Side-chain edits in a minibinder against a pyridoxamine 5'-phosphate oxidase domain protein

The starting design is a 64-residue minibinder that rests two helices and both ends of its chain against its target, a pyridoxamine 5'-phosphate oxidase N-terminal domain-containing protein from Actinomycetes. Nothing here has been assayed; every structure and effect on binding is a model's prediction.

Target: MTAQQTARRIIEAGNYLTLATANRDGQPWASPVYYTPDGGIDLFWVSRPGSRHSRNIAERAEVGIVIYDSRVPLGDAEAVYLTARAEQVGEADLERYAGVFRRHRPELASFTPERLRTPHPLRLYRAHVLEASVLLNDDGPDIRVPVRVPV

Starting binder: SDATAFNTPAEKAEYNKLYNRLISLLKAWEATGKTGKKGDALAKKIKVAAEKLGDHMEKTPFAF

Modelled complex:
């Protein structure tokens, strides 16, 4: 399996990504979000705009992302590393991107545009991937291998 | 709040109950071919089950 194929598999198999954000002073914050991947280039989730990662994104759109399974045995680790720009999805794109968010996950079926607007507390977020690399589960050197975007 | 996906065992148990109900209805609906009086009745129940699950997810602390 190629590095490209491994990166796509990890992105598509995952339920949670770890999001690295920072405020305008550069104070880092790490938080998990439950996501839907799309086309190897976009990741979608819902959050409260008042959450710390959402406030950070509103101040600085640049985010880091890691996707990995923390429960694998020592020596079996593999991970995808992404850089991205994150934003709250605006009204003009909400219907389209809410449709994408719901696509594969029956538990998300009620997250229509209506549930993602006032007076409801949750909003839709999008990360647009800029760079990607993968740590492979093999006996080779511990290096991250760059992969193409879209992944 | 910035809480994790589920703060309490009770919240997790309620999520599992609502999720399992939704999945059971979806399986039954697929078995009808998604058509006819049975299919339509199940589609209505699926909508209600999805809304209840969404209401729960929206109200519980959730690491989305």
């Amino acid at each position: 399996m190629t590095a490209q194929q491994t990166a796509r598999r990890i992105i598509e198999a995952g339920n949670y990504l770890t999001l690295a954000t920072a405020n305008r002073d550069g104070q880092p914050w790490a938080s998990p979000v439950y996501y839907t991947p799309d086309g190897g280039i976009d990741l979608f989730w819902v959050s409260r705009p008042g959450s710390r990662h959402s406030r950070n994104i509103a101040e600085r759109a640049e985010v880091g992302i890691v996707i990995y399974d923390s429960r694998v045995p020592l020596g079996d680790a593999e991970a995808v590393y992404l850089t991205a720009r994150a934003e709250q999805v605006g009204e003009a794109d909400l219907e389209r991107y809410a449709g994408v968010f719901r696509r594969h996950r029956p538990e998300l079926a009620s997250f229509t545009p209506e549930r993602l607007r006032t007076p409801h507390p949750l909003r839709l977020y999008r990360a647009h991937v800029l760079e990607a690399s993968v740590l492979l589960n093999d006996d080779g050197p511990d290096i991250r291998v760059p992969v193409r975007v879209p992944v | 709040s910035d809480a994790t996906a589920f703060n309490t065992p009770a919240e997790k148990a309620e999520y599992n109950k609502l999720y399992n109900r939704l999945i059971s209805l979806l399986k039954a609906w697929e078995a009808t071919g998604k058509t006819g009086k049975k299919g339509d009745a199940l589609a209505k129940k699926i909508k209600v089950a999805a809304e209840k699950l969404g209401d729960h997810m929206e109200k519980t602390p959730f690491a989305f």

On the binder's first helix, Tyr19 lies against target Glu107, while Leu22, Ile23 and Leu26 cover target Pro106. The second helix runs past target Glu107, Ser110 and Phe111, and its Glu51, Asp55 and Glu58 form salt bridges with target Arg115. At the ends, binder Asp2 meets target Ser51 and Arg52, and binder Phe64 meets target Val46 and Leu122. Each variant is made from the parent sequence, the best design so far.

Does the Tyr19Asp variant hold on to the target more tightly? Seemingly not; its predicted grip loosens greatly. Binder Tyr19 leans on target Glu107, whereas the variant cannot be placed reliably. Aspartate probably gives up the ring's packing surface while bringing two negative charges together.

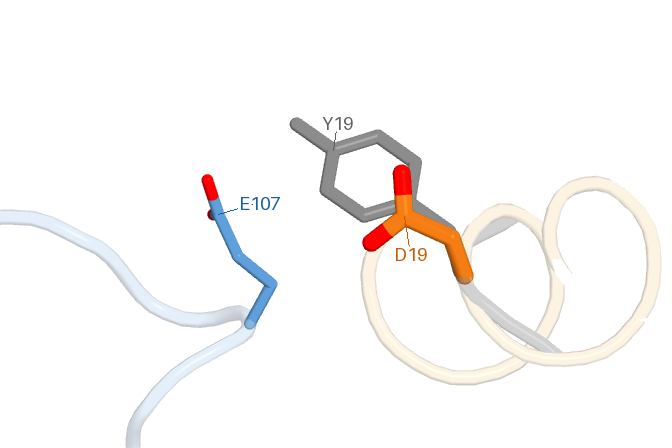
Tyr19Asp overlaid on the earlier pose beside target Glu107, with the old side chain gray, the new orange and target residues blue. These views use one predicted model apiece and draw its polar contacts as dashes; the text goes by what most predictions agree on, which may be fewer bonds.

Should Thr8Ser be avoided? Not necessarily; it is predicted to be neutral. Neither side chain keeps a lasting contact with the target from this binder loop, so losing a methyl group seems to matter little. The parent sequence retains threonine.

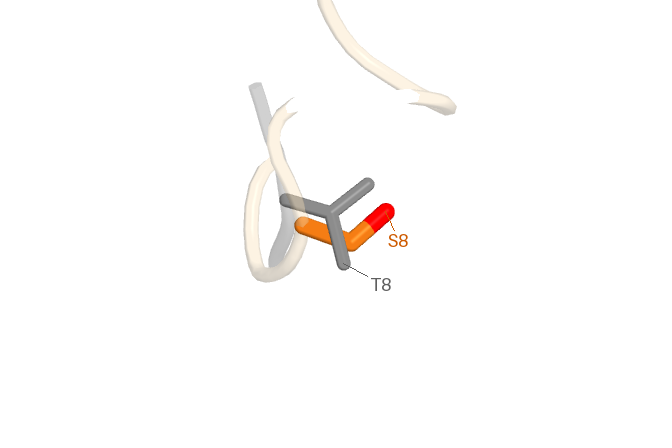
Thr8Ser, with no target residue near enough to draw.

What is the verdict on Leu53His? Highly detrimental, as modelled. Leu53, on the binder's second helix, rests against target Glu107, and with histidine no dependable binding arrangement emerges. Glutamate has a hydrocarbon stem as well as a charged tip, and that stem may suit an aliphatic neighbour better than a polar ring.

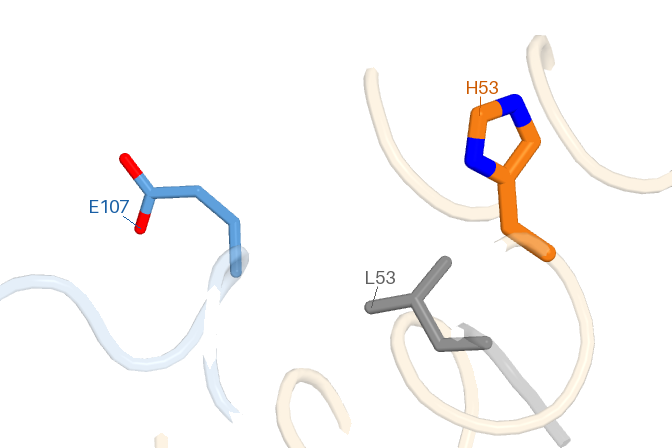
Leu53His beside target Glu107.

Does the binder bind the target better with Ala50His? No, it is expected to bind far worse. Binder Ala50 has a backbone hydrogen bond with target Ser110, but the variant's position is uncertain. Where the second helix approaches so closely, there may be no room for a ring.

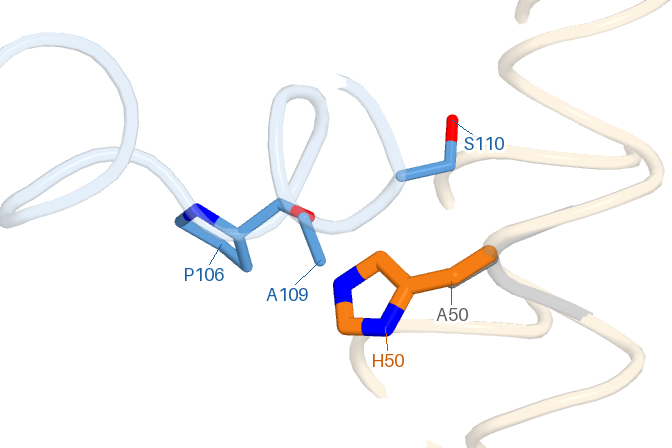
Ala50His overlaid on the earlier pose, with target Pro106, Ala109 and Ser110.

Do Ala63Lys and Phe64His give better affinity than the parent sequence has? No, poorer predicted affinity. Binder Ala63 grazes target Tyr16 and Tyr34, while binder Phe64 contacts target Val46 and Leu122 and has a backbone hydrogen bond with Ser47. Neither replacement holds a contact, and the binder sits differently. The more polar tail may anchor less well here, but neither edit can be blamed alone.

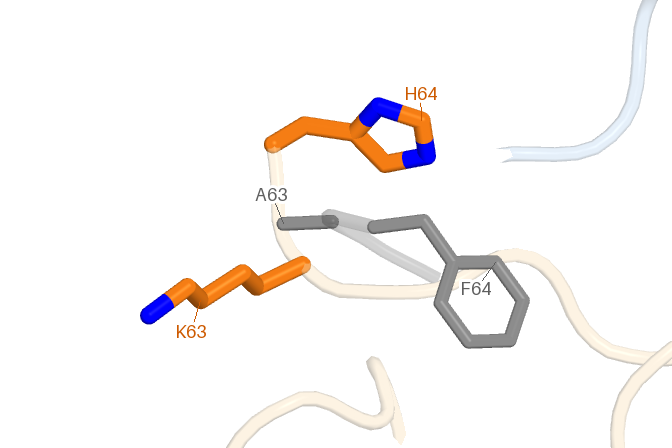
Ala63Lys and Phe64His, with the old binder overlaid on the new pose and no target residue in drawing range.

Hypothetically, would Leu53Ile make binding worse or better? Better, by prediction, and it is carried forward. Isoleucine keeps leucine's contact with target Glu107. Binder Leu22 now reaches that glutamate too, and binder Glu51 meets target Ser110, while binder Ile23 leaves target Pro106 and binder Asp2 loses contacts with target Ser51 and Arg52. Moving the branch toward the backbone plausibly adjusts the helix's seating while keeping the contact aliphatic.

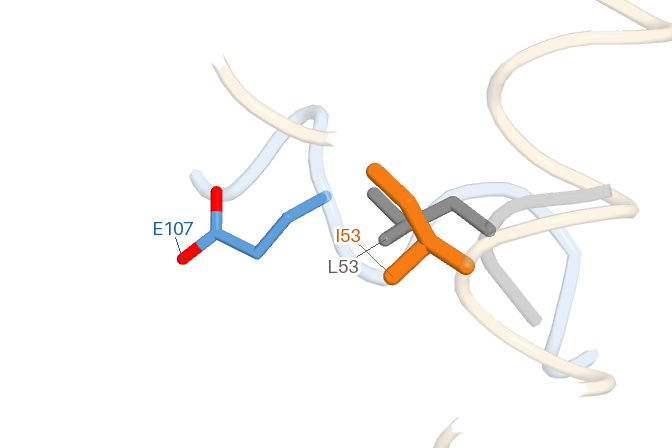
Leu53Ile beside target Glu107.

Does the variant with Asp2Glu and Glu51Pro hold on more tightly? Seemingly not; its computed grip is far weaker. Binder Asp2 now pairs with target Arg55, and binder Glu51 touches target Ser110 and makes a salt bridge and backbone hydrogen bond with Arg115. The variant has no trustworthy placement. Proline, lacking an amide hydrogen, may disrupt the second helix, though the edits are not separated.

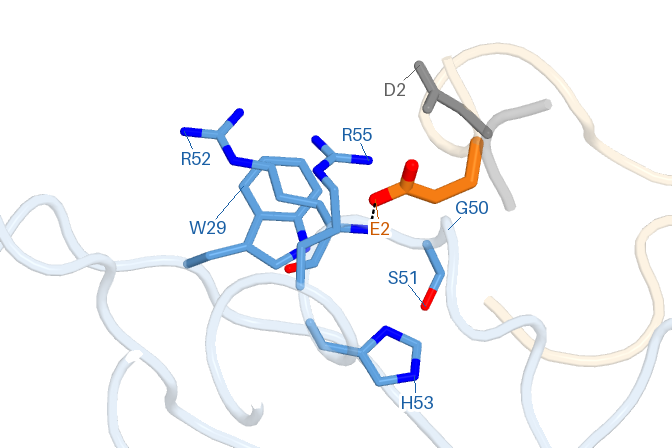
Asp2Glu among target residues including Trp29, Ser51, Arg52 and Arg55.

Should Pro61Val be avoided? No, it boosts predicted binding and joins the parent sequence. Pro61, late in the binder's second helix, only brushes target Arg48, whereas valine settles against target Tyr34. The binder's N-terminus engages too: Ser1 hydrogen-bonds to target Tyr34, and binder Ala3 touches that ring and gains a backbone hydrogen bond with target Tyr16. These gains apparently outweigh binder Phe64's lost bond to target Ser47.

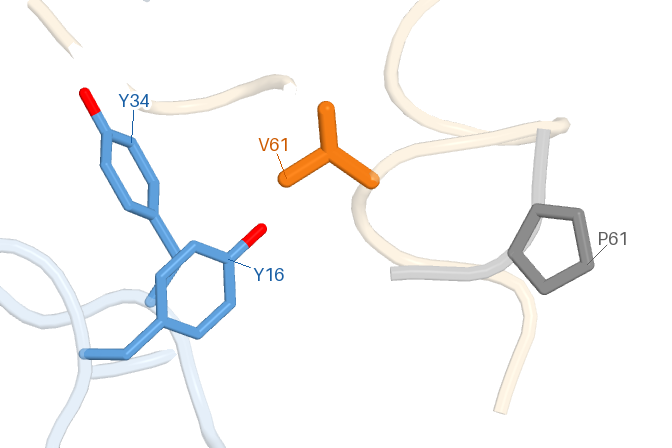
Pro61Val with target Tyr16 and Tyr34, the old binder overlaid on the new pose.

And the verdict on Ala5Asn with Ile53Phe? Strongly detrimental in the prediction. Binder Ala5 lies on target Tyr16 and binder Ile53 on target Glu107, but the variant finds no convincing fit. Phenylalanine may be too bulky, echoing histidine at that position, although the polar asparagine could also be responsible.

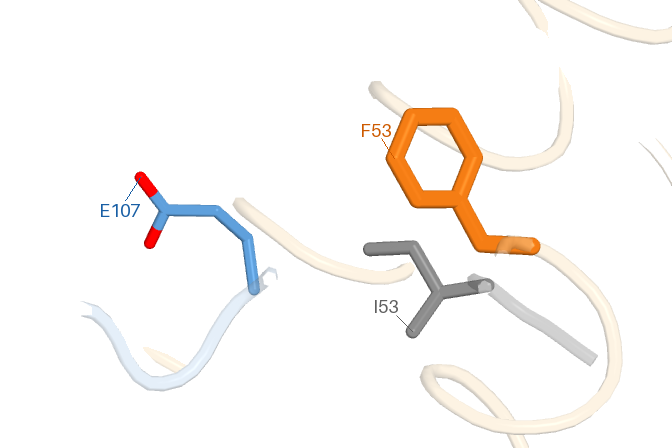
Ile53Phe beside target Glu107.

Does the binder bind better with Phe62Trp? No, modelled binding is worse. Binder Phe62 nestles among target Tyr34, Val46, Leu108, Phe111 and Leu122, with a backbone hydrogen bond to Arg48. Tryptophan sustains none of this, and some N-terminal contacts go too. This hydrophobic pocket seems too small for a double ring.

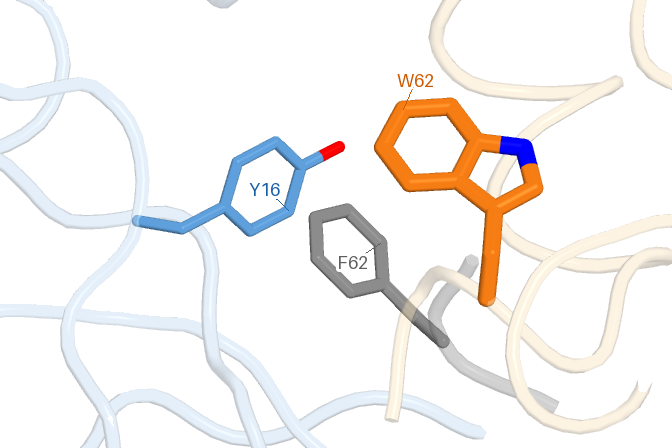
Phe62Trp with target Tyr16, the old binder overlaid on the new pose.

Does Phe6Leu improve on the parent sequence's affinity? No, computed affinity is poorer. Phe6, in the binder's N-terminal loop, lies against target Tyr16 and Pro32. Leucine holds neither, the binder shifts, and its Ser1, Ala3 and Ala5 lose contacts. The broad aromatic face probably helps pin the loop down.

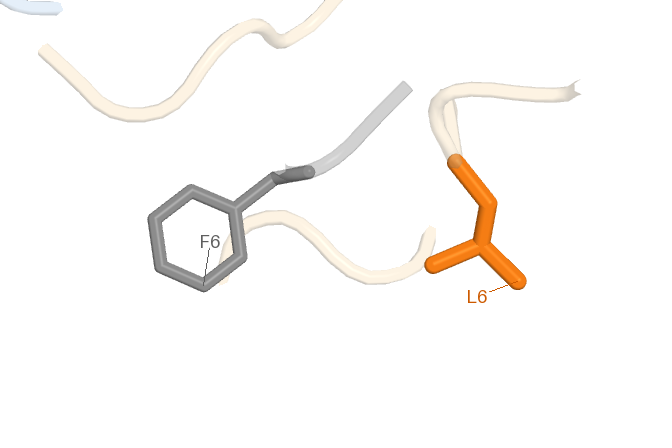
Phe6Leu, with the old binder overlaid on the new pose and no target residue close enough to show.

Would Asp55Ile with Phe62Tyr make binding worse or better? Much worse, the model predicts. Binder Asp55's salt bridge to target Arg115 dwindles to a glancing touch, and binder Tyr62 is out of the pocket, merely skimming target Arg48. Losing the charge or having a hydroxyl to bury could each be costly; this variant cannot distinguish them.

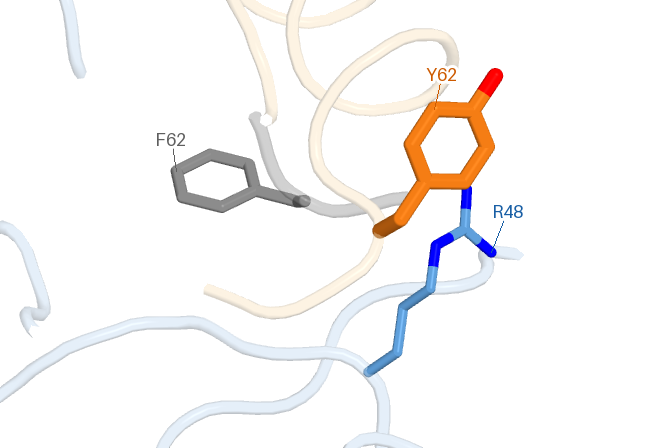
Phe62Tyr with target Arg48, the old binder overlaid on the new pose.

Does the variant with Ala3Phe and Glu58Met grip more tightly? Seemingly not; its predicted hold weakens sharply. Binder Met58 keeps glutamate's contacts with target Pro121 and Leu122 and adds Phe111, but rests on Arg115 without a salt bridge. Binder Phe3 leans on target Tyr16, giving up alanine's backbone hydrogen bond there and its contact with target Tyr34. Extra hydrophobic surface appears not to repay the lost polar bonds, though either edit could dominate.

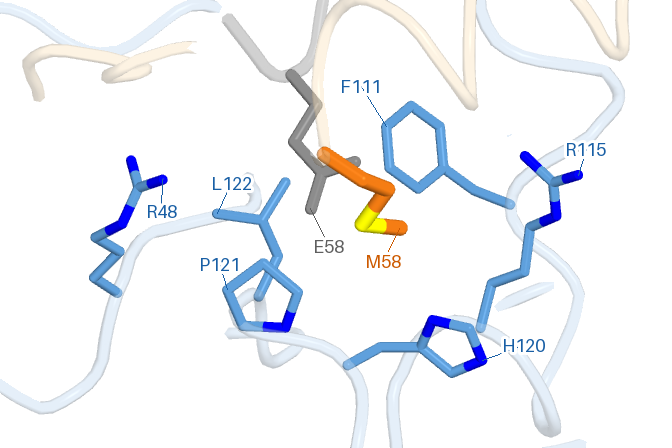
Glu58Met with target Arg48, Phe111, Arg115, His120, Pro121 and Leu122.

Should Asp55Glu be avoided? Yes, predicted binding drops steeply. The charge is unchanged, yet glutamate scarcely meets target Arg115 where aspartate forms a salt bridge, and binder Ser1 and Ala3 lose their contacts with target Tyr34 and Tyr16. One extra methylene presumably puts the carboxylate out of position.

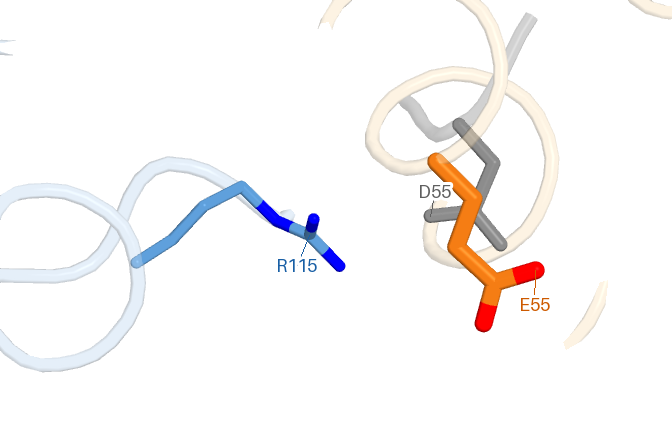
Asp55Glu beside target Arg115.

What is the verdict on Ala5Val? Detrimental, as computed. Both side chains touch target Tyr16, so that contact alone does not explain it. Binder Ser1 and Ala3 lose their hydrogen bonds, however, suggesting that the added bulk nudges the loop aside.

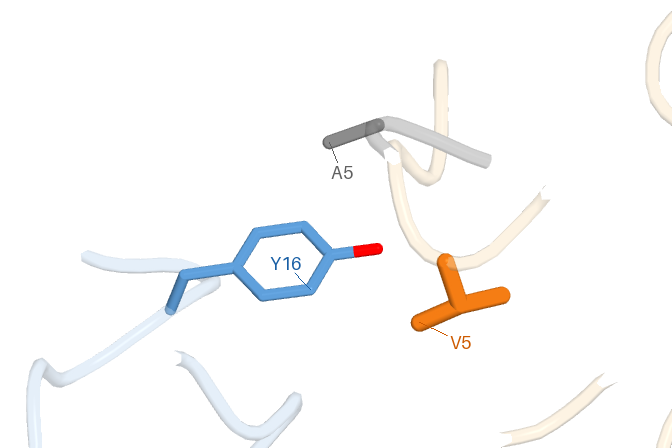
Ala5Val with target Tyr16, the old binder overlaid on the new pose.

Does the binder bind better with Glu58Arg? No, far worse by prediction. The new arginine hydrogen-bonds to target Ser110 and touches Phe111 and Leu122, but replaces the salt bridge to target Arg115 with a nearby like charge. Together with the methionine variant, this suggests that binder position 58 needs its acid.

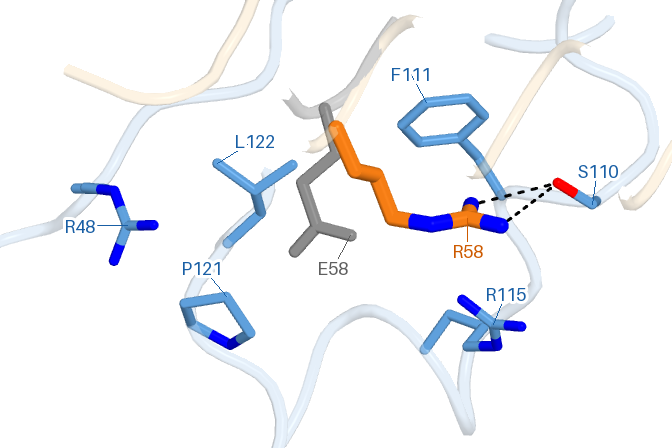
Glu58Arg with target Arg48, Ser110, Phe111, Arg115, Pro121 and Leu122.

Does Glu51Arg give better affinity than the parent sequence has? No, expected affinity is poorer. Binder Glu51 by now only grazes target Ser110 and Arg115. Arginine gains a backbone hydrogen bond with the latter, but binder Ser1 and Ala3 lose contacts. Added positive charge near the target's arginine may be the cost.

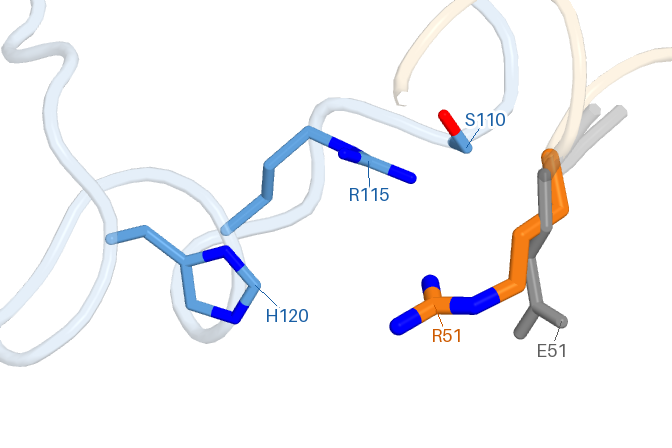
Glu51Arg with target Ser110, Arg115 and His120.

Hypothetically, would Ala63Gly make binding worse or better? Worse, in the model. Binder Ala63 brushes target Arg48, and glycine brushes both that residue and target Val46, which explains little. Binder Ser1, Ala3 and Ala5 lose contacts; perhaps a more flexible backbone beside binder Phe62 unsettles the fit.

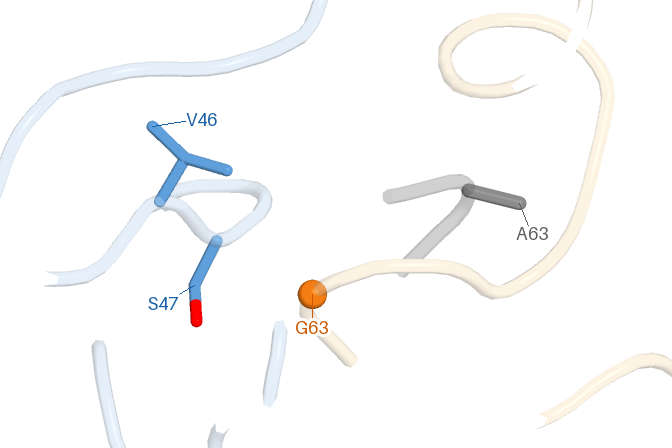
Ala63Gly with target Val46 and Ser47, the old binder overlaid on the new pose.

Does the variant with Asn7Leu and Phe64His hold on more tightly? Seemingly yes; predicted binding improves, and both edits are kept. Binder position 7 has no lasting target contact before or after. Binder Phe64, by now against target Pro32, gives way to a histidine lightly touching target Ser47, Ser51 and His53. These contacts do not explain the gain, and neither edit can claim it. Phe64His also appears in an earlier losing pair, so its partner or setting likely matters.

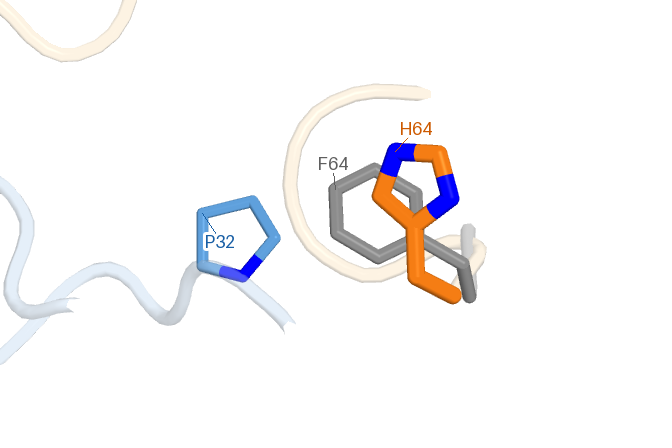
Phe64His with target Pro32.

The best design overall carries Asn7Leu, Leu53Ile, Pro61Val and Phe64His. It is predicted to bind far better than the start, with a confidently modelled interface.

Final binder: SDATAFLTPAEKAEYNKLYNRLISLLKAWEATGKTGKKGDALAKKIKVAAEKIGDHMEKTVFAH

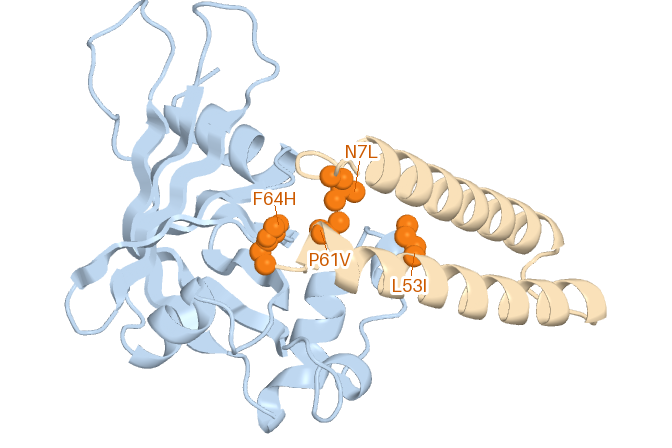
The final complex, with the target pale blue, the binder pale orange and side chains that differ from the start as orange spheres.

What, then, does this target want? Along the binder's second helix, the predictions favor a small Ala50 beside target Ser110, an aliphatic Ile53 against target Glu107, and the acids Asp55 and Glu58 at target Arg115, with aspartate's short reach preferred at position 55. They favor binder Val61 against target Tyr34 and binder Phe62 in the neighbouring hydrophobic pocket. On the first helix, they favor keeping Tyr19 at target Glu107; the binder's hydrophobic Leu22, Ile23 and Leu26 cover target Pro106, though no variant tests them. In the binder's N-terminal loop, small Ala3 and Ala5 and aromatic Phe6 suit the surface formed by target Tyr16, Pro32 and Tyr34.

The predictions disfavor rings at binder positions 50 and 53, aspartate at 19, a larger ring at 62, glycine at 63, and positive charge near target Arg115. Even a conservative edit deserves caution, since modelled binding here depends on side-chain length and shape as well as chemical class.